Scientist: One leucine stands out in this site, a greasy side chain near the end of a helix full of aspartate and glutamate. It belongs to our target, a DUF3969 family protein from Bacilli.

The target sequence is MNNKQSLEKIILIKILGIVNALEENLITIEEAEKILFSPYTIELLKTKKVSNEVLDILILGTELEDVLSLIPDKLNDSLSEIKQLSFQLLKQKNKYEIDDKVLR

The starting design, a 90-residue minibinder, is MKRRRKKKKKLLKELIEKVIEEFPDAKDVLRKIEKVLNDDVDDDELIEKAIRILERFVRWNKYASRISRRFIERDLEMLKALLERIKKED

Folding the sequences together gives this model.
């Protein structure tokens, strides 16, 4: 299994879970930062050579607290953009890593 | 600590200069932020928020520049909102 590609898929799935939980008010932005959206996570994943596209999404995640604090009417837009970018990247990885003979 | 605040204000000034160099259209907003933060800000949290926003603008925004113009506009909108909040702290 490609370690880097598998790691990136896991990160993207975690991003989608966190964004959905934020949209449903089930977790706070502070909790999302402790889980994934932090400078520590970004630096760690840089050392693992995670792609810039995934790192860009994490950077957008670190903006969420500032969006809520300064321009709260744009929070839903920010969450939606993070989600859509994550969908796009995950679709690309599904083509290359998932056995497409799985059940229909 | 007062020494940490002085170091943070020095970092903020350096980040402002770097953003102005790369994005001259933000010059007027950033010069106003610099003036207000140098003159009267006692709020460490507000100074740290300004630093975070500018660091993302300078260091990580080139990663985001491939995503959409909407994210660049959002960063600028946040800088303008920060300026208005800083003015209220005065």
């Amino acid at each position: 299994m490609n370690n880097k590609q598998s790691l990136e898929k896991i990160i993207l799935i975690k991003i989608l879970g966190i964004v959905n939980a934020l949209e449903e008010n089930l977790i706070t932005i502070e909790e999302a930062e402790k889980i994934l959206f932090s400078p520590y996570t970004i630096e760690l994943l840089k050392t693992k050579k995670v792609s810039n596209e995934v790192l860009d999404i994490l950077i957008l995640g670190t903006e969420l607290e500032d969006v809520l604090s300064l321009i709260p009417d744009k929070l839903n837009d920010s969450l939606s953009e993070i989600k859509q970018l994550s969908f796009q990247l995950l679709k690309q990885k599904n083509k290359y890593e998932i056995d497409d003979k799985v059940l229909r | 600590m007062k020494r940490r605040r002085k170091k943070k204000k020095k970092l903020l000034k350096e980040l402002i200069e770097k953003v102005i160099e790369e994005f001259p259209d933000a010059k007027d907003v950033l010069r106003k932020i610099e003036k207000v933060l140098n003159d009267d800000v006692d709020d460490d949290e507000l100074i740290e928020k300004a630093i975070r926003i500018l660091e993302r603008f300078v260091r990580w925004n080139k990663y985001a520049s491939r995503i959409s113009r909407r994210f660049i506009e959002r960063d600028l909108e946040m800088l303008k909102a920060l300026l208005e909040r800083i003015k209220k702290e005065d």

How do they meet?

Colleague: Every structure and every effect on binding here is computed, not measured. That target leucine, Leu70, touches the binder's Lys49, Met78, Ala81 and Leu82. The binder's third helix lays basic side chains along the target's acidic Glu63, Glu65 and Asp66, while its fourth reaches the target's Leu60, Ile71 and Glu81.

Scientist: We compare each variant with its parent, the best design so far. What do the binder mutations R56K, S68L and M78N do?

Colleague: The variant ranks lower, and its placement is uncertain. In the parent, Arg56 forms a salt bridge with the target's Asp66, Ser68 makes no lasting contact, and Met78 rests against the target's Asp66, Val67, Leu70 and Ile71. Short, polar asparagine probably suits that mostly greasy patch poorly, though its effect isn't isolated.

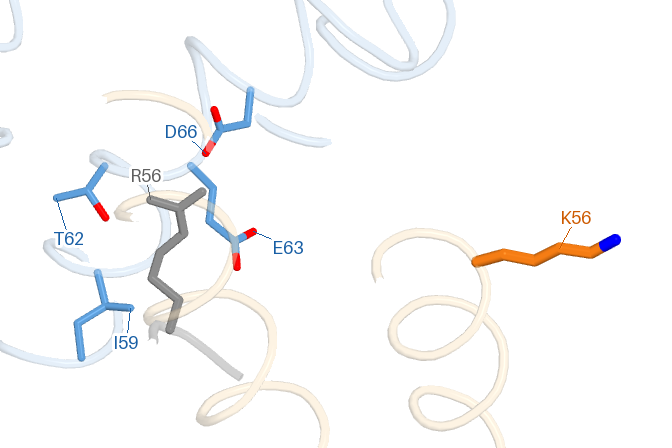
R56K on the parent's pose, with the old side chain gray, the new one orange, and target Thr62, Glu63 and Asp66 blue. The close-ups each come from a single predicted structure, whose polar contacts are dashed; the text counts only contacts that most of the models share.

Scientist: What about R56S with R59Y?

Colleague: Predicted affinity is higher, so this becomes the parent. Ser56 gives up the Asp66 salt bridge but hydrogen-bonds to the target's Glu63. Where Arg59 had no stable partner, Tyr59 lies against the target's Asp56 and Ile59 and hydrogen-bonds to that aspartate, as suits a ring with a polar tip. The binder's Arg74 also gains a salt bridge to Glu63. Either mutation could be responsible.

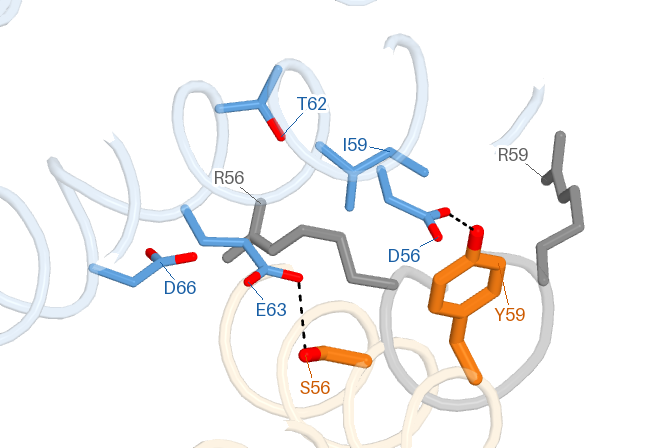
R56S and R59Y near target Asp56, Ile59, Glu63 and Asp66.

Scientist: And I53A with W60R?

Colleague: That ranks far lower, with no reliable docking. The binder's Ile53 only grazes the target's Leu70, but Trp60 covers the target's Asp56 and Leu60. Arginine may be a poor substitute for that broad ring.

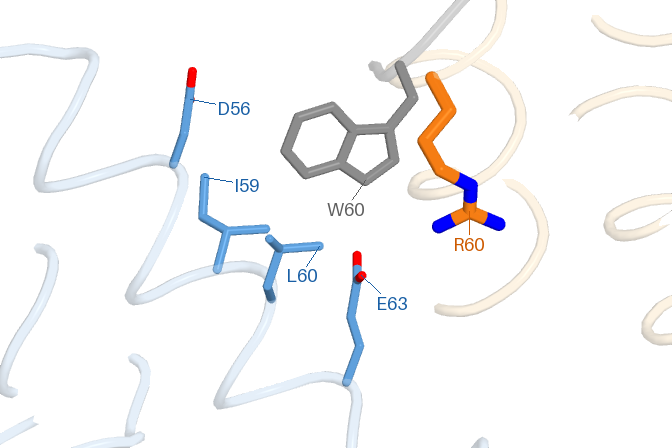
W60R on the parent's pose, near target Asp56, Ile59 and Leu60.

Scientist: Suppose W60R comes with K80E instead.

Colleague: Predicted affinity is again much lower, and the pose is uncertain. The binder's Lys80 has no regular partner on the target, so suspicion falls on the shared loss of tryptophan.

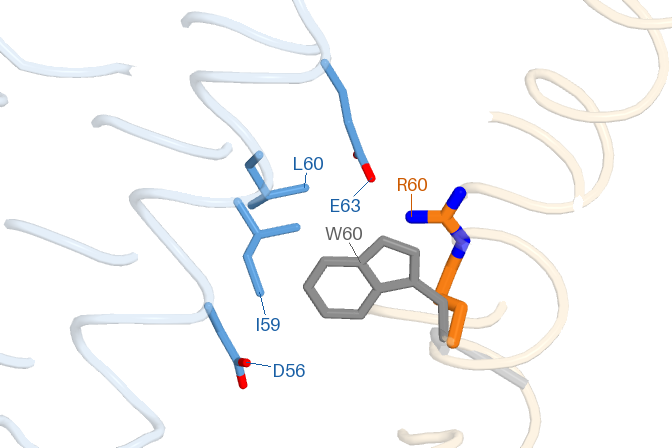
W60R on the parent's pose, beside target Leu60 and Glu63.

Scientist: How do I67L and A81T fare?

Colleague: They are predicted to diminish binding. In the binder's loop, Leu67 meets the target's Leu85 more fully than isoleucine does, and Thr81 keeps alanine's contact with the target's Leu70. The contacts don't explain the drop.

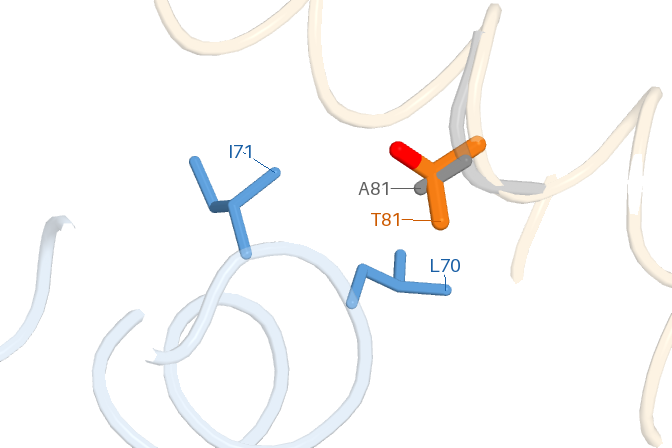
A81T beside target Leu70 and Ile71.

Scientist: What happens with R74M and A81L?

Colleague: The variant ranks far lower and has no dependable placement. Methionine cannot reproduce Arg74's salt bridge to the target's Glu63. Leucine also adds bulk where Ala81 already touches the target's Leu70, so lost charge, crowding or both may be at work.

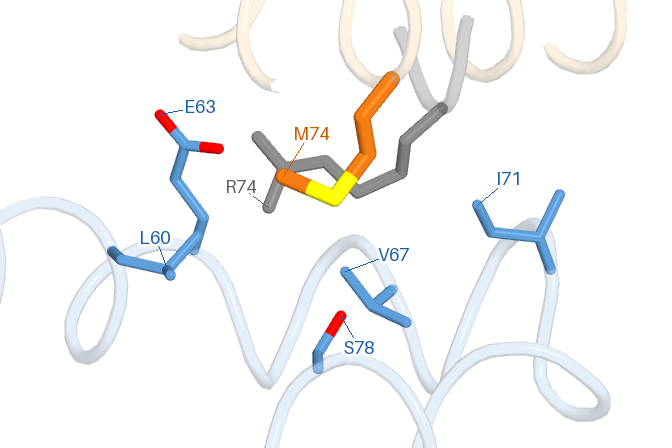
R74M near target Glu63, Val67 and Ile71.

Scientist: Take V58L, N61Y and F71Q together.

Colleague: Predicted affinity is lower. Binder positions 58 and 61 stay clear of the target before and after. Gln71 keeps phenylalanine's contact with the target's Leu60 but loses Glu81, and the binder's Arg74 leaves the target's Val67. The thinner packing may matter, but I can't single out one mutation.

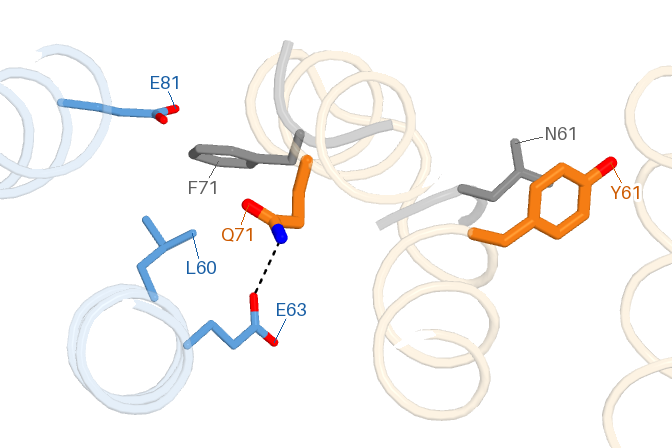
F71Q and N61Y, with target Leu60, Glu63 and Glu81.

Scientist: And F71Q alongside R4K and W60R?

Colleague: This combination ranks far lower. Binder position 4 stays outside the interface. Arg60 finds a salt bridge with the target's Glu63 but loses the tryptophan's packing. The binder's Gln71 and Arg74 turn to the target's Glu81, and Tyr59 loses its hydrogen bond to the target's Asp56. The new charge pairs apparently don't compensate.

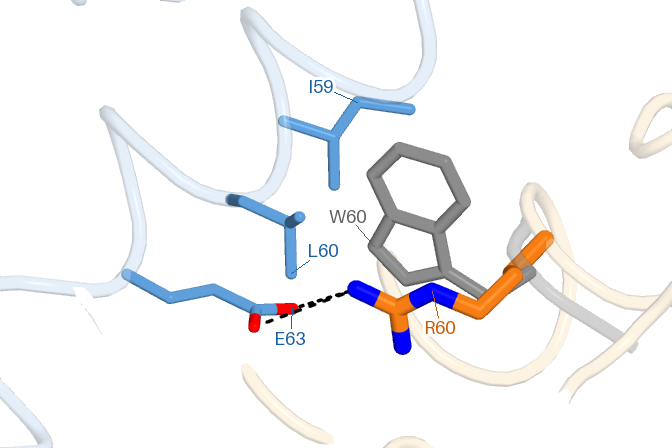
W60R with the old binder laid onto the new pose, near target Ile59, Leu60 and Glu63.

Scientist: What do K49Y and Y63F do?

Colleague: The pair is predicted to diminish binding. Tyr49 lies against the target's Asp66 and Leu70 but lacks the lysine's salt bridges to Glu65 and Asp66. Phe63 lacks tyrosine's hydroxyl and loses the hydrogen bond to the target's Asp56. Both remove polar partners from acidic residues, a plausible cost.

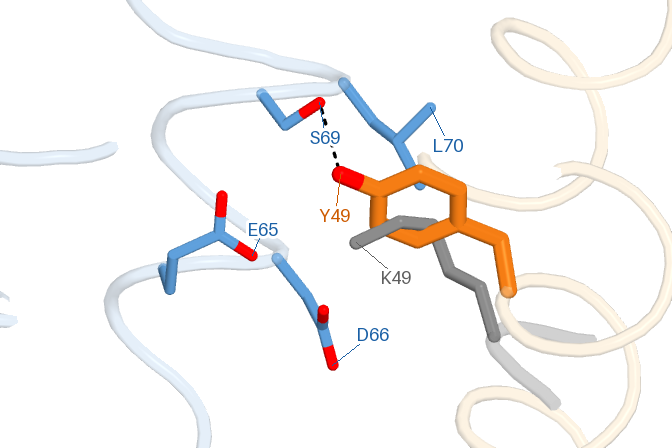
K49Y near target Glu65, Asp66 and Leu70.

Scientist: How about R52L with R70K?

Colleague: Predicted affinity is essentially unchanged, and the parent stays. Lys70 preserves arginine's salt bridge to the target's Glu81. Leu52 drops the one to the target's Asp66, so that bridge seems dispensable here, perhaps because the binder's Lys49 also pairs with that aspartate.

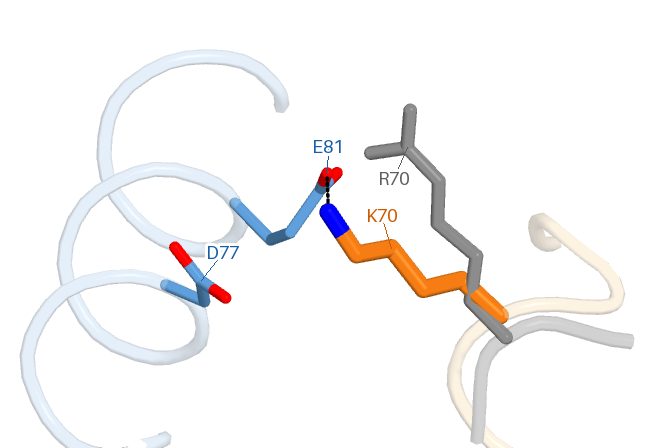
R70K with target Asp77 and Glu81.

Scientist: Then R52Y with Y59M?

Colleague: It ranks far lower, and the docking is unresolved. Since losing Arg52's bridge was tolerated, I suspect binder position 59, where methionine has neither the ring nor the hydroxyl that engaged the target's Asp56 and Ile59. A bulky Tyr52 could also interfere.

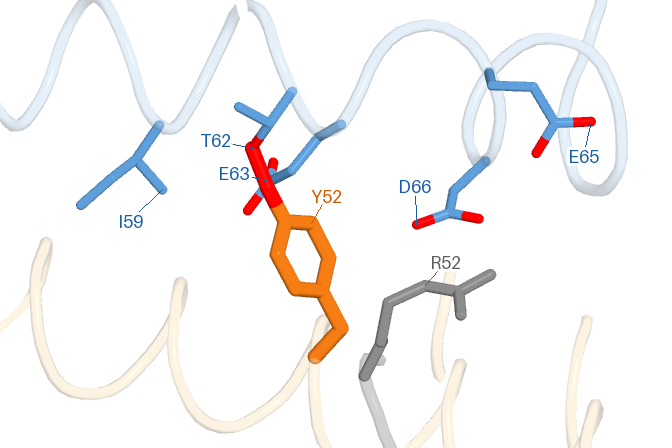
R52Y near target Thr62, Glu65 and Asp66.

Scientist: What comes of R74S and M78L?

Colleague: Predicted affinity is far lower, without a trustworthy pose. Serine has neither Arg74's charge for the target's Glu63 nor its reach to Val67. Leucine stays hydrophobic, but its branched shape may not follow the target's Val67, Leu70 and Ile71 as flexible Met78 does. The two effects can't be separated.

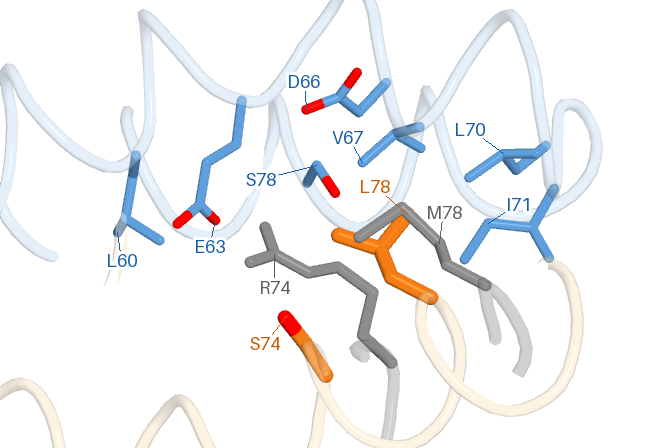
M78L and R74S near target Glu63, Val67, Leu70 and Ile71.

Scientist: Now R69E, F71Q and I86L.

Colleague: This variant ranks higher and becomes the parent. Binder positions 69 and 86 don't engage the target in either form. Gln71 keeps the contact with the target's Leu60 and trades Glu81 for a hydrogen bond to Glu63, which phenylalanine cannot make. The binder's Ile67 gains the target's Leu85, and Arg85 takes over from Leu82 against the target's Leu70. F71Q also appeared in lower-ranking variants, so any benefit seems to depend on its companions.

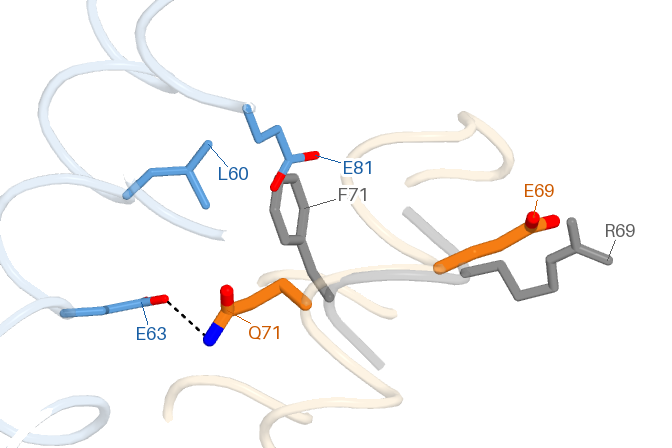
F71Q and R69E, with target Leu60, Glu63 and Glu81.

Scientist: What about R52E and M78E?

Colleague: They are predicted to diminish binding sharply, and no clear arrangement emerges. Glu52 replaces a salt-bridge partner of the target's Asp66 with a like charge. Glu78 brings another acid to that aspartate and to the greasy patch methionine covered. Repulsion and lost packing are both plausible.

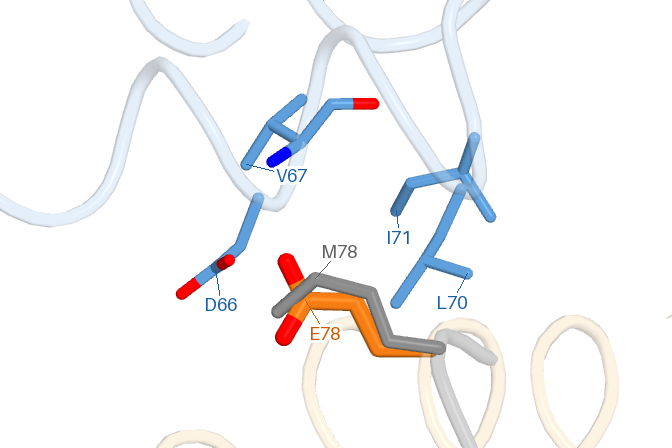
M78E on the parent's pose, near target Asp66, Val67, Leu70 and Ile71.

Scientist: And I67H with D75H?

Colleague: Predicted affinity is higher, and both carry forward. The binder's Asp75 sat close to the target's Glu63, acid against acid, whereas His75 hydrogen-bonds to it. His67 gives up isoleucine's contacts with the target's Leu60 and Leu85, while nearby Ser65 gains hydrogen bonds to the target's Asp56. The binder's Leu82 returns to the target's Leu70, though Arg70 loses its bridge to the target's Glu81. Relieved repulsion is an appealing explanation, but the loop change may contribute.

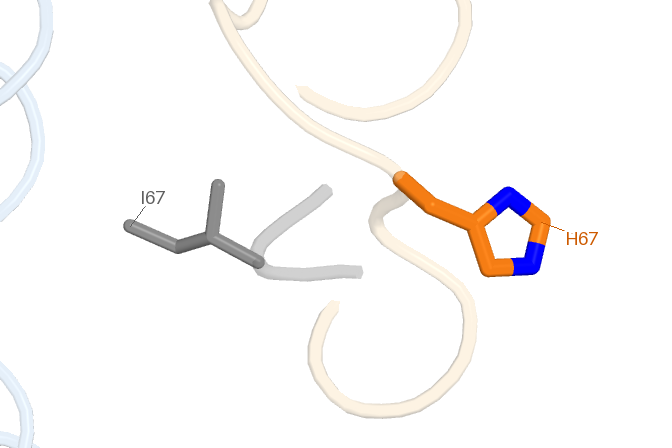
I67H with the old binder laid onto the new pose and no target residue close enough to draw.

Scientist: How do K49T, A81L and R85Y compare?

Colleague: Together they rank far lower, with the binder's position in doubt. Threonine cannot make Lys49's salt bridges to the target's Glu65 and Asp66. Tyr85 replaces an arginine that hydrogen-bonds to the target's Ser69, and Leu81 may crowd the target's Leu70. Any of these could hurt.

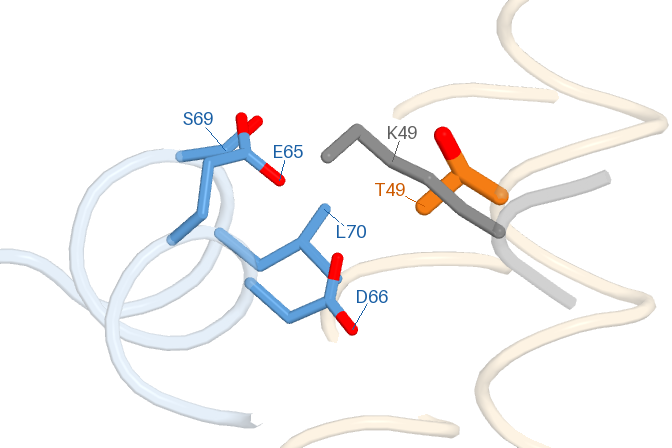
K49T on the parent's pose, near target Glu65, Asp66 and Ser69.

Scientist: What of A64V, E77D and A81R?

Colleague: Predicted affinity is much lower. Val64 loses alanine's faint touch on the target's Asp56, and the binder's Ser65 loses its hydrogen bonds there. Asp77, shorter than glutamate, still meets the target's Ile71 but misses the salt bridge to Lys74. Arg81 keeps contact with the target's Leu70 and adds a hydrogen bond to its backbone, which apparently doesn't offset the losses.

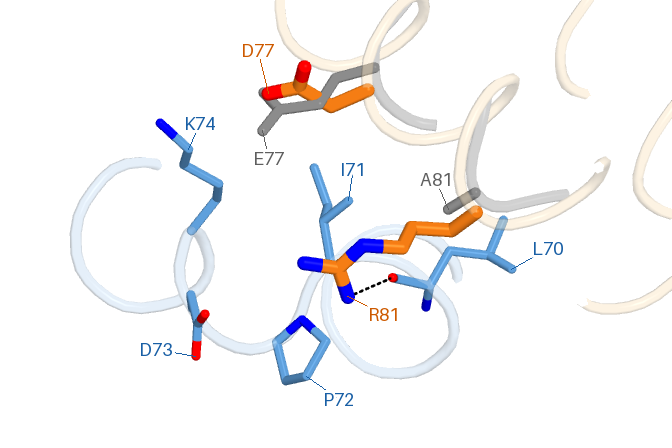
A81R and E77D near target Leu70, Ile71 and Lys74.

Scientist: And W60R with R85E?

Colleague: The variant ranks far lower. Arg60 forms a salt bridge to the target's Glu63, but the tryptophan's cover over the target's Asp56, Ile59 and Leu60 disappears, along with the binder's Tyr59 contacts to that aspartate. Glu85 loses arginine's hydrogen bonds to the target's Ser69 and only brushes Leu70. Both ends of the interface seem to suffer.

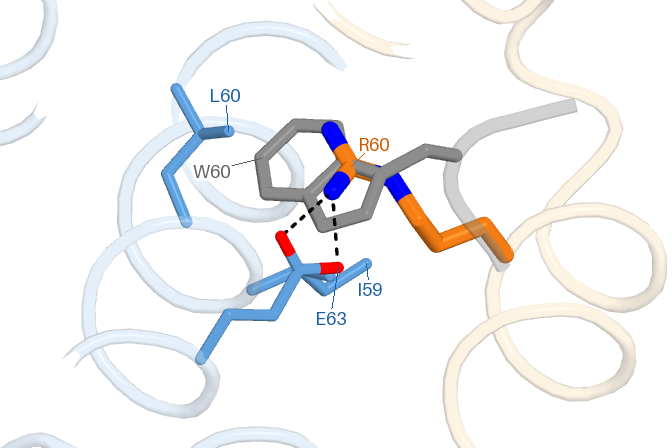
W60R with the old binder laid onto the new pose, beside target Ile59, Leu60 and Glu63.

Scientist: Which design comes out best overall?

Colleague: The one carrying R56S, R59Y, I67H, R69E, F71Q, D75H and I86L. It ranks far higher than the start, and its interface is predicted with confidence.

Its sequence is MKRRRKKKKKLLKELIEKVIEEFPDAKDVLRKIEKVLNDDVDDDELIEKAIRILESFVYWNKYASRHSERQIERHLEMLKALLERLKKED

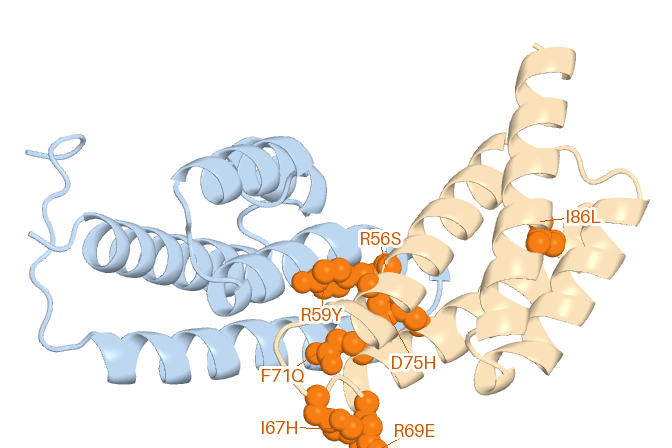
The final complex, with the target pale blue, the binder pale orange, and side chains that differ from the start as orange spheres.

Scientist: So what does this target want from a binder?

Colleague: The predictions favor hydrophobic cover bordered by hydrogen-bond donors and well-placed charges, though the mutations came in groups, so individual roles are inferred. The binder's aromatic Tyr59 and Trp60 cover the target's Asp56, Ile59 and Leu60, with Ser65 also bonding to that aspartate. Flexible Met78 spans the target's Val67, Leu70 and Ile71, while small Ala81 and hydrophobic Leu82 flank the target's Leu70.

Around that core, neutral donors such as Ser56 and His75 suit the target's Glu63. Positively charged Lys49 serves the target's Glu65 and Asp66, and Arg85 bonds to Ser69. The binder's Gln71 and Arg74 end up engaging the target's Glu81, and Glu77 has the length to reach the target's Lys74.

The predictions disfavor acids facing the target's Glu63 or Asp66, larger residues at binder position 81, and replacing Met78 or Arg74. Most consistently, they disfavor trading Trp60 for arginine, even when that buys a salt bridge on this acidic surface.